Target, a Uma2 family endonuclease from Planctomycetales (the sequence may be one domain of it): MSVPSQHTTFTPEDLLHVPDGKSFELVHGQLVEKNMGFESSFVGLQLSFFLVRYCYSKGLGWVLPADASYQCFADDPTKVRKPDVSFIQASRLAASQRPTGHCQIAPDLAVEVVSPNDLFEDVSRKVDEYLAAGVRLVWVIDPKAERVFIYRHDESATILTNKDSLDGEDVVPGFLCAIADLFKPPAGVEAE
Parent sequence, a 64-residue minibinder: MFEFKYIRVKDENGKWEKISLDEWIEKNKLKAEEYDVEVNGKWYKAKLVELDDGSKFLYFQREI

Co-folded model of the target and the binder:
């Protein structure tokens, strides 16, 4: 259900209440649809499982799926982003501080799972936004190419393939995940 | 705008090292085009690099 609009801008609070709001991000007062589908859900869930299994056994912090929203961008206080997976170190968010709406602090790790419909300029802009907000490690996962692009604050990027492993570096210490495992079909599912 | 000047690559012992983006492009014979891009009233040099599977990646390199 939609209402015709001539000059409507939306707020972060509006995003919590609009129909199908979890499918949207907010940029400069405008709703921006997240293209969420089977592949991004599958890959995001696989990575979330590996991160939860590791991080919770080590007491490292919070792992969040795509429903987690972040309002933590100084250049646009109304901006709300929803990375497909995120991690917040335990010391940065106490249990009593869990947000009831948008999270006001940037995660330590933000992950975007992209599709063929995503523009490289938009992906690159999101990476810049995350880093500017204080995210220390950004993973961009391309399921079609089975590649991962990694960004940090040291002016470097890394381009990995399905022959490599994801490394949590100093952000998720000791975490390693074979990239091929993110894309592997469940056991018992026929290839044909 | 964050600038990316390096690519991390593994050496023969499996250890990560940084090399310049330009060196990496040349070593791997990748197609790259340079752009001037305006972001928030400031101009930047950026490179659009095409990988061997046709996927593309945009790197912001420096403010002009």
């Amino acid at each position: 259900m939609s209402v015709p609009s001539q000059h409507t801008t939306f707020t972060p609070e509006d995003l919590l209440h609009v129909p199908d709001g979890k499918s949207f991000e907010l940029v400069h007062g405008q709703l921006v649809e997240k293209n969420m589908g089977f592949e991004s859900s599958f890959v995001g869930l696989q990575l979330s499982f590996f991160l939860v299994r590791y991080c919770y056994s080590k007491g490292l912090g919070w792992v969040l799926p795509a429903d987690a929203s972040y309002q933590c961008f100084a250049d646009d206080p109304t901006k709300v982003r929803k990375p497909d997976v995120s991690f917040i170190q335990a010391s940065r968010l106490a249990a009593s501080q869990r947000p009831t709406g948008h999270c006001q602090i940037a995660p330590d790790l933000a992950v975007e799972v992209v599709s063929p419909n995503d523009l490289f300029e938009d992906v690159s802009r999101k990476v810049d936004e995350y880093l500017a907000a204080g995210v220390r490690l950004v993973w961009v996962i391309d399921p079609k190419a089975e590649r991962v692009f990694i960004y940090r604050h040291d002016e470097s990027a890394t381009i990995l393939t399905n022959k490599d492993s994801l490394d949590g570096e100093d952000v998720v210490p000791g975490f390693l995940c074979a990239i091929a495992d993110l894309f592997k079909p469940p056991a018992g599912v026929e290839a044909e | 705008m964050f600038e990316f000047k390096y690519i991390r690559v593994k050496d023969e012992n499996g250890k990560w090292e940084k090399i310049s983006l330009d060196e990496w492009i040349e070593k791997n014979k990748l197609k790259a085009e340079e752009y001037d891009v305006e972001v928030n009233g400031k101009w930047y040099k950026a490179k659009l690099v095409e990988l061997d599977d046709g996927s593309k990646f945009l790197y912001f390199q420096r403010e002009i």
Every structure here is a computed model, and every verdict on binding comes from a predicted score for the interface, not from an experiment.

## Design 1: F2L + E3M

**Problem.** Phe2 and Glu3 sit in the binder's N-terminal loop. What is the predicted binding outcome of F2L + E3M?

**Solution.** No meaningful shift is predicted, so the parent sequence stays as it is. Phe2 lies against the target's Leu131, Ala132 and His153, and its backbone hydrogen-bonds to Asp128. Leu2 keeps that bond but touches only Leu131. Glu3 sits near the target's Glu155, a like charge; Met3 removes the charge but makes little contact. A smaller contact area may offset the relief from repulsion.

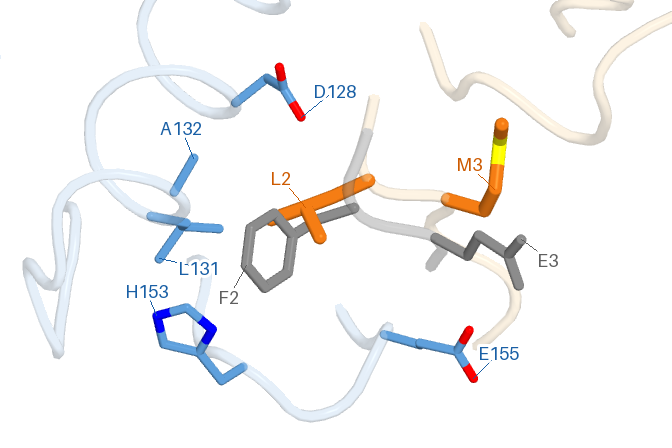
Close-up of F2L + E3M with the target's Asp128, Leu131, Ala132, His153 and Glu155; the old side chains are gray, the new ones orange and the target's residues blue. Only one of the repeated predictions is pictured each time, with dashes for its possible hydrogen bonds; the text counts only contacts that most of the models share.

## Design 2: L51Y

**Problem.** Leu51 is on the binder's fourth strand. If we swap in the L51Y variant, does the binder hold onto the target any differently?

**Solution.** Yes, it is predicted to lose hold, and the mutation is dropped. Leu51 nestles against the target's Arg147, Phe149 and Ile159. The model can't place Tyr51 reliably, so its contacts are unknown. Tyrosine is bulkier than leucine and carries a polar hydroxyl, which may suit this largely greasy spot poorly.

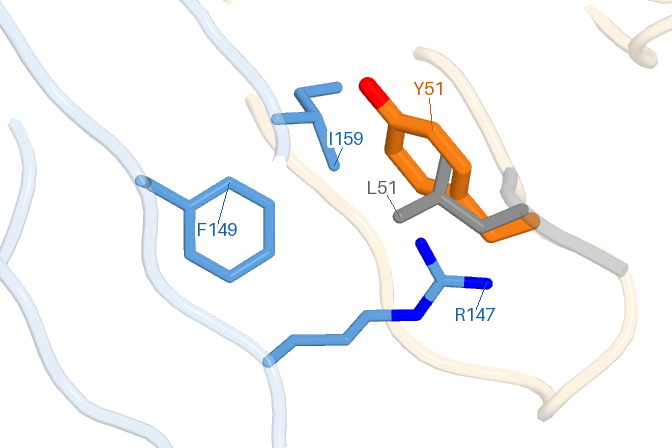
Close-up of L51Y, laid onto the earlier design's pose, with the target's Arg147, Phe149 and Ile159.

## Design 3: W24Y

**Problem.** Trp24 sits on the binder's helix. Hypothetically, would W24Y make this binder worse at binding the target or better?

**Solution.** Better, by prediction, and Tyr24 joins the parent sequence. Trp24 rests on the target's Ile159, and so does Tyr24: one aromatic ring replaces another. Elsewhere, the binder's Tyr59 now touches the target's Tyr151. That extra contact may help, but the contacts at position 24 itself don't explain the gain.

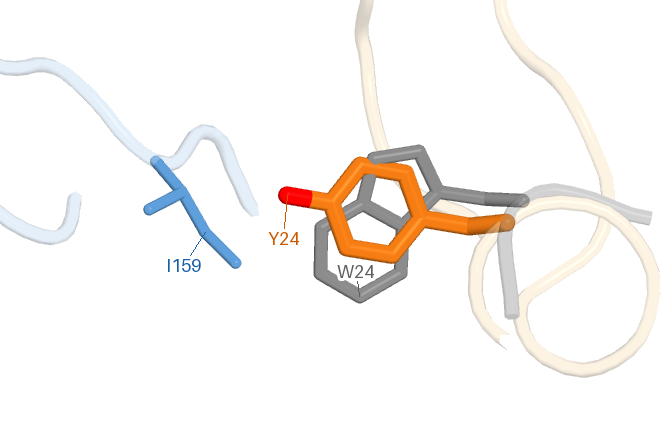
Close-up of W24Y with the target's Ile159.

## Design 4: R8S + L51A

**Problem.** Arg8 is on the binder's first strand and Leu51 on its fourth. What happens to predicted binding in the R8S + L51A variant?

**Solution.** It likely goes down, and by a large margin; the parent sequence keeps Arg8 and Leu51. Arg8 pairs with the target's Asp154, hydrogen-bonds to Ser156 and lies along Arg152 and Thr158, although Arg152 is a like charge. Leu51 covers Arg147, Phe149 and Ile159. Neither replacement is placed reliably. Both are much smaller, so lost contact area is a plausible reason, but the two mutations can't be separated here.

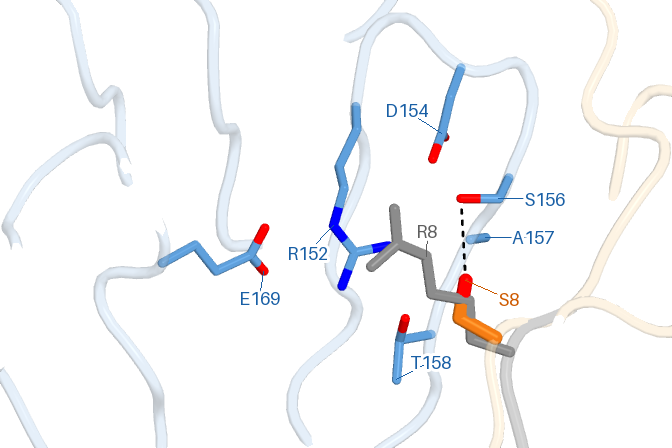
Close-up of R8S with the target's Arg152, Asp154, Ser156, Ala157, Thr158 and Glu169.

## Design 5: E3V

**Problem.** Glu3 is back for another look, this time alone. For the E3V variant, indicate the direction of any predicted change in binding to the target.

**Solution.** Upward: binding is predicted to improve, and Val3 is carried forward. Glu3 sits close to the target's Glu155, negative beside negative. Val3 has no charge and rests against Glu155 instead. Relief from repulsion is a likely reason. Met3 was uncharged too, but it made little contact with Glu155 and arrived together with F2L.

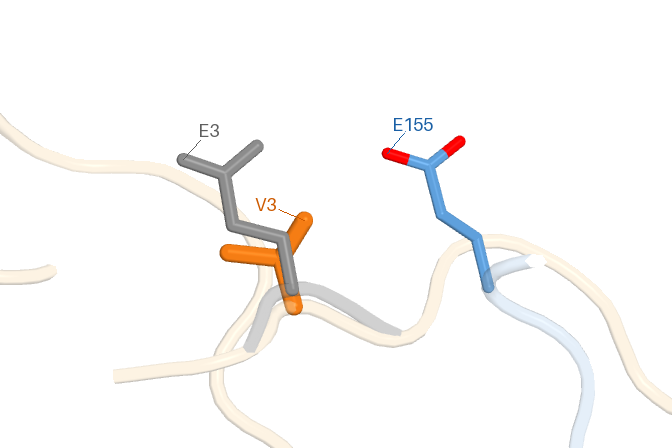
Close-up of E3V with the target's Glu155.

## Design 6: Y6A

**Problem.** Tyr6 is on the binder's first strand. Is Y6A likely to strengthen binding?

**Solution.** No, it probably weakens it, with a large predicted drop, so Tyr6 stays. The backbone of residue 6 hydrogen-bonds to the backbones of the target's Glu155 and Ala157, and those bonds survive the mutation. What disappears is the side chain's contact with Glu155 and Ser156. Alanine is too small to replace the tyrosine ring, which suggests that the backbone bonds alone aren't enough.

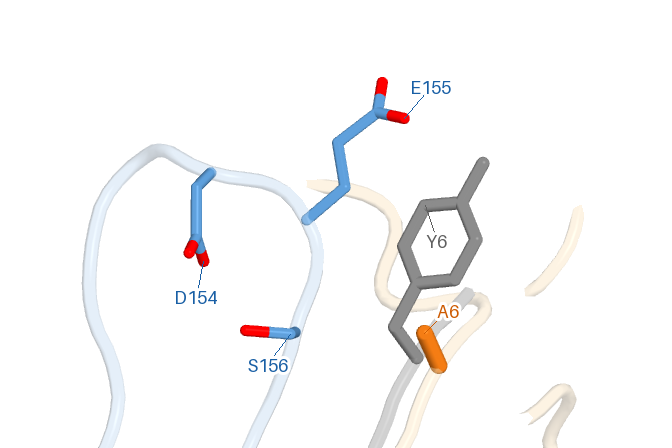
Close-up of Y6A with the target's Asp154, Glu155 and Ser156.

## Design 7: F4Q + K5D

**Problem.** Phe4 and Lys5 are neighbors in the N-terminal loop. What is the predicted binding outcome of F4Q + K5D?

**Solution.** A reduction, and a large one; both mutations are discarded. Phe4 covers the target's Leu131, Tyr151, Glu155 and Ser156. Lys5 lies against Glu155 and shares a backbone-to-backbone hydrogen bond with it. Neither new side chain is placed reliably. Asp5 would bring a negative charge toward Glu155, a likely handicap, but the design can't show which mutation does more harm.

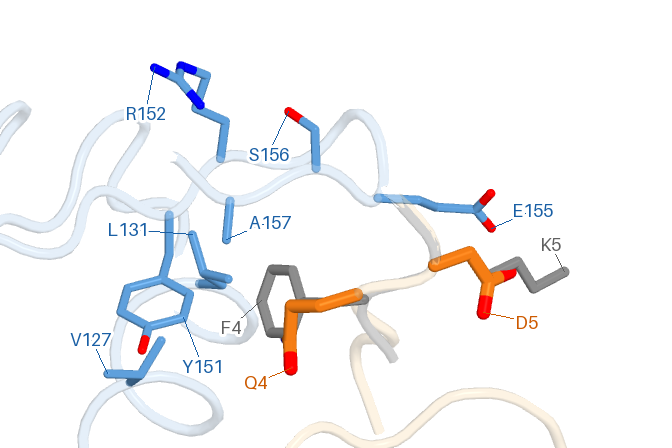
Close-up of F4Q + K5D with the target's Val127, Leu131, Tyr151, Arg152, Glu155, Ser156 and Ala157.

## Design 8: F2L + F57V

**Problem.** F2L returns, now paired with a mutation at Phe57 on the fifth strand. If we swap in the F2L + F57V variant, does the binder hold onto the target any differently?

**Solution.** Yes, it is predicted to hold on better, and both mutations enter the parent sequence. Leu2 keeps its backbone bond to the target's Asp128 and touches Asp128 and Leu131, giving up Ala132 and His153. Val57 keeps Phe149 but loses Ile159. Elsewhere, Met1 gains Arg125 while Trp16 loses Leu160. On balance the contacts don't explain the gain, and neither mutation can claim it alone.

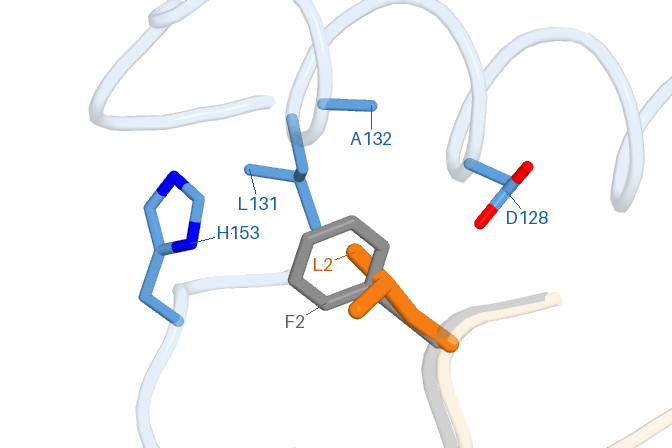
Close-up of F2L with the target's Asp128, Leu131, Ala132 and His153.

## Design 9: R8H

**Problem.** Arg8, on the first strand, is now changed alone. Hypothetically, would R8H make this binder worse at binding the target or better?

**Solution.** Worse, by a wide predicted margin, so Arg8 stays. His8 keeps the backbone bond with the target's Ala157, hydrogen-bonds to Arg152 and Ser156, and touches Thr158, but the salt bridge with Asp154 is gone. Nearby, Val3 loses Glu155 and Lys18 loses Ser156, while Lys10 gains a salt bridge with Asp164 and Trp16 touches Leu160. With gains and losses this mixed, the contacts don't settle the reason.

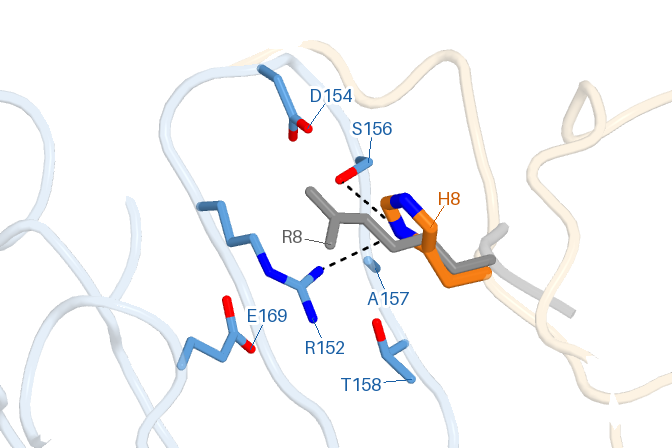
Close-up of R8H with the target's Arg152, Asp154, Ser156, Ala157, Thr158 and Glu169.

## Design 10: L58W

**Problem.** Leu58 is on the fifth strand. What happens to predicted binding in the L58W variant?

**Solution.** It likely goes down, far down, and Leu58 is kept. Leu58 rests on the target's Phe120 and Glu121. The model finds no dependable position for Trp58. Tryptophan is much larger than leucine, so crowding is a reasonable guess.

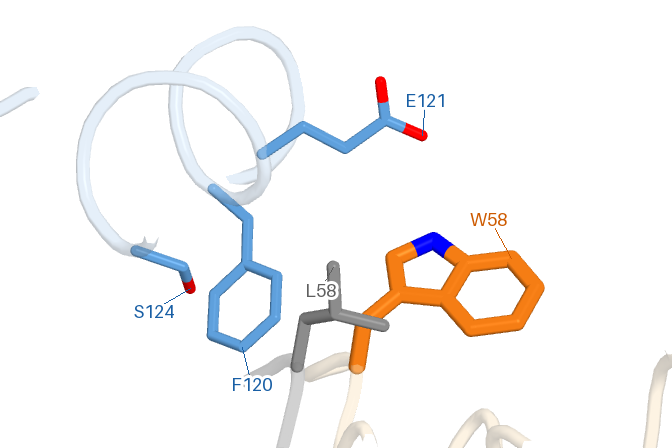
Close-up of L58W with the target's Phe120, Glu121 and Ser124.

## Design 11: L51Y + V57L

**Problem.** L51Y comes back, joined by a mutation at Val57 on the neighboring stretch of sheet. For the L51Y + V57L variant, indicate the direction of any predicted change in binding to the target.

**Solution.** Downward: binding is predicted to deteriorate badly, and the parent sequence keeps Leu51 and Val57. Leu51 touches the target's Arg147, Phe149 and Ile159; Val57 touches Phe149. Both replacements are poorly placed in the model. L51Y was already unfavorable alone, so it may well contribute here, but the share due to V57L is unknown.

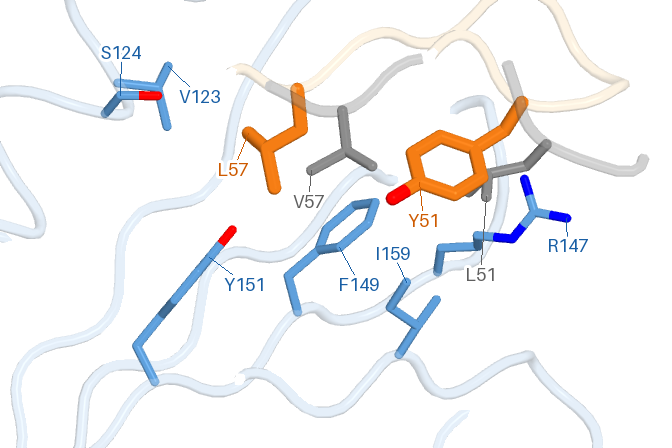
Close-up of L51Y + V57L with the target's Val123, Ser124, Arg147, Phe149, Tyr151 and Ile159.

## Design 12: F4V + R8I

**Problem.** Phe4 is in the N-terminal loop and Arg8 on the first strand. Is F4V + R8I likely to strengthen binding?

**Solution.** Yes, likely, and both mutations are carried forward. Val4 keeps only Tyr151 of Phe4's several target contacts. Ile8 gives up the salt bridge with Asp154 but keeps the backbone bond with Ala157 and rests on Ser156. The N-terminus also shifts: Met1's backbone now bonds to Asp128, and Leu2's bonds to Ser124. Ile8 no longer places a positive charge beside the target's Arg152, which may help, though the pair can't be split. The lost salt bridge evidently isn't essential.

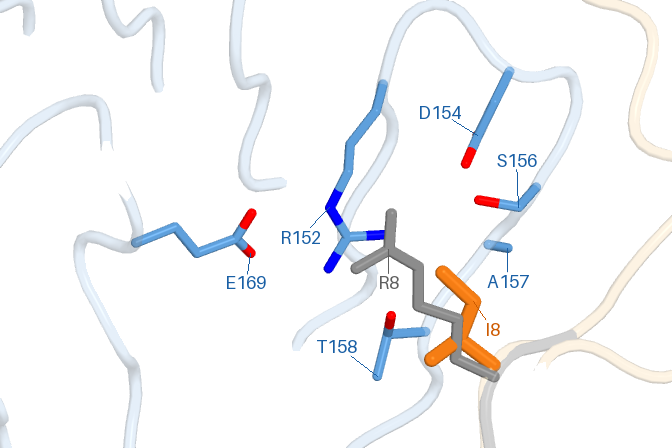
Close-up of R8I with the target's Arg152, Asp154, Ser156, Ala157, Thr158 and Glu169.

## Design 13: Y59F

**Problem.** Tyr59 is on the fifth strand. What is the predicted binding outcome of Y59F?

**Solution.** No meaningful shift is predicted, and the parent sequence keeps Tyr59. Tyr59 hydrogen-bonds to the target's Tyr151 and touches Tyr151 and Ala157. Phe59, lacking the hydroxyl, loses that bond and rests on Ile159 instead, where Ile7 also makes contact. Ser55 loses its hydrogen bond to Arg147. New greasy contact may roughly pay for the lost polar ones.

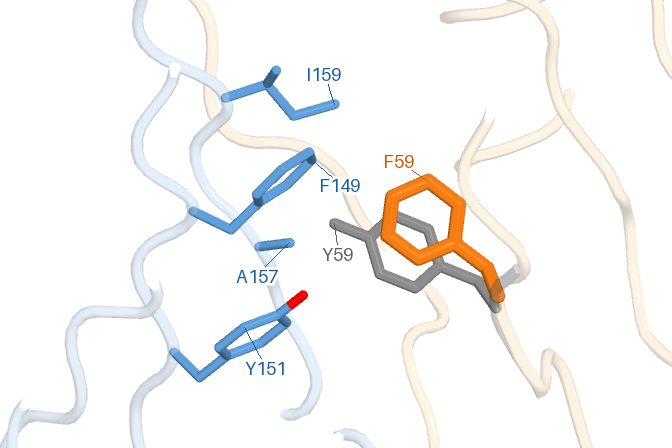
Close-up of Y59F with the target's Phe149, Tyr151, Ala157 and Ile159.

## Design 14: M1R

**Problem.** Met1 is the first residue of the N-terminal loop. If we swap in the M1R variant, does the binder hold onto the target any differently?

**Solution.** Yes, it is predicted to lose hold, by a large margin, and Met1 stays. Met1 lies against the target's Glu121, Ser124 and Arg125, with a backbone bond to Asp128. Arg1 only grazes Asp128 and Leu131. Leu2 also loses its bond to Ser124 and its contacts with Val127 and Tyr151. New contacts from Val4, Ile7 and Ile8 don't appear to compensate. A positive charge near Arg125 may be unwelcome.

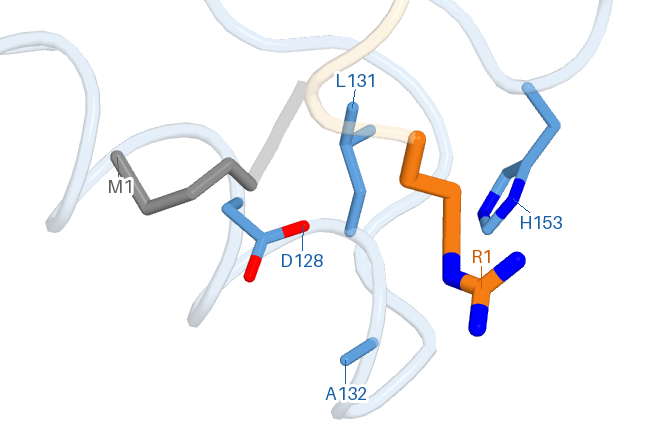
Close-up of M1R, with the old binder laid onto the new pose, and the target's Asp128, Leu131, Ala132 and His153.

## Design 15: L48V

**Problem.** Leu48 is on the fourth strand. Hypothetically, would L48V make this binder worse at binding the target or better?

**Solution.** Worse, by a large predicted margin, so Leu48 stays. Leu48 rests on the target's Phe120; the shorter Val48 has no steady contact with the target. Leu2 loses Ser124, and the hydrogen bonds from Ser55 to Arg147 and from Tyr59 to Tyr151 disappear. Y59F lost those same two bonds without a predicted penalty, so the missing reach to Phe120 is the likelier reason.

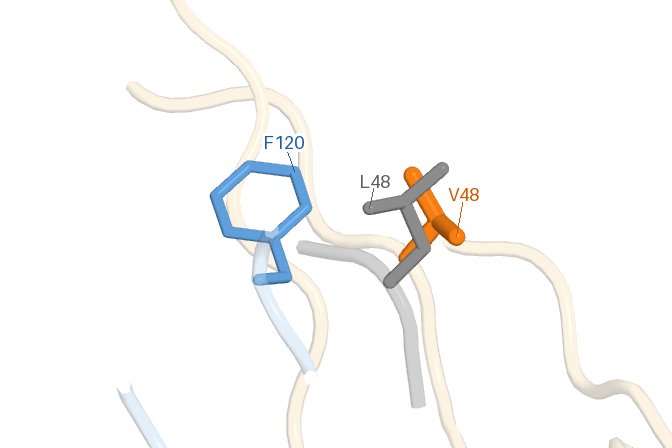
Close-up of L48V with the target's Phe120.

## The best design

The best design is the parent sequence as it stands after F4V + R8I. It carries F2L, E3V, F4V, R8I, W24Y and F57V, and is predicted to bind far better than the starting sequence.

Final sequence: MLVVKYIIVKDENGKWEKISLDEYIEKNKLKAEEYDVEVNGKWYKAKLVELDDGSKVLYFQREI

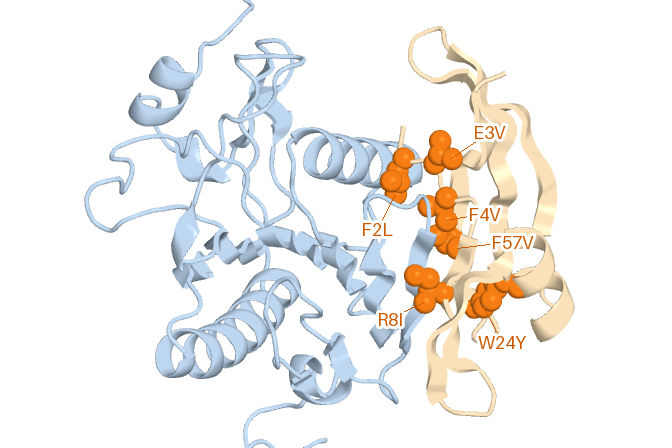
The whole final complex, with the target in pale blue, the binder in pale orange and the side chains that differ from the start as orange spheres.

## What this target wants from a binder

The predictions favor a greasy, well-fitted sheet face. Leucine suits positions 48, 51 and 58, which meet the target's Phe120, Arg147, Phe149 and Ile159. Shortening Leu48 or enlarging Leu51 or Leu58 is predicted to hurt.

Along the binder's first strand, Tyr6 needs its large ring as well as its backbone bonds. Position 8 tolerates isoleucine, at least alongside Val4, while histidine is disfavored. At position 24, tyrosine is preferred to tryptophan.

In the N-terminal loop, the predictions favor uncharged side chains: methionine at 1 rather than arginine, and valine at 3, beside the target's Glu155. Leu2, Val4 and Val57 belong to successful pairs, so their separate worth is unproven. Avoid adding negative charge near Glu155; K5D fared badly, though only together with F4Q.

Finally, don't judge a mutation by counting contacts. Some favored designs here touch less of the target than the sequences they replace.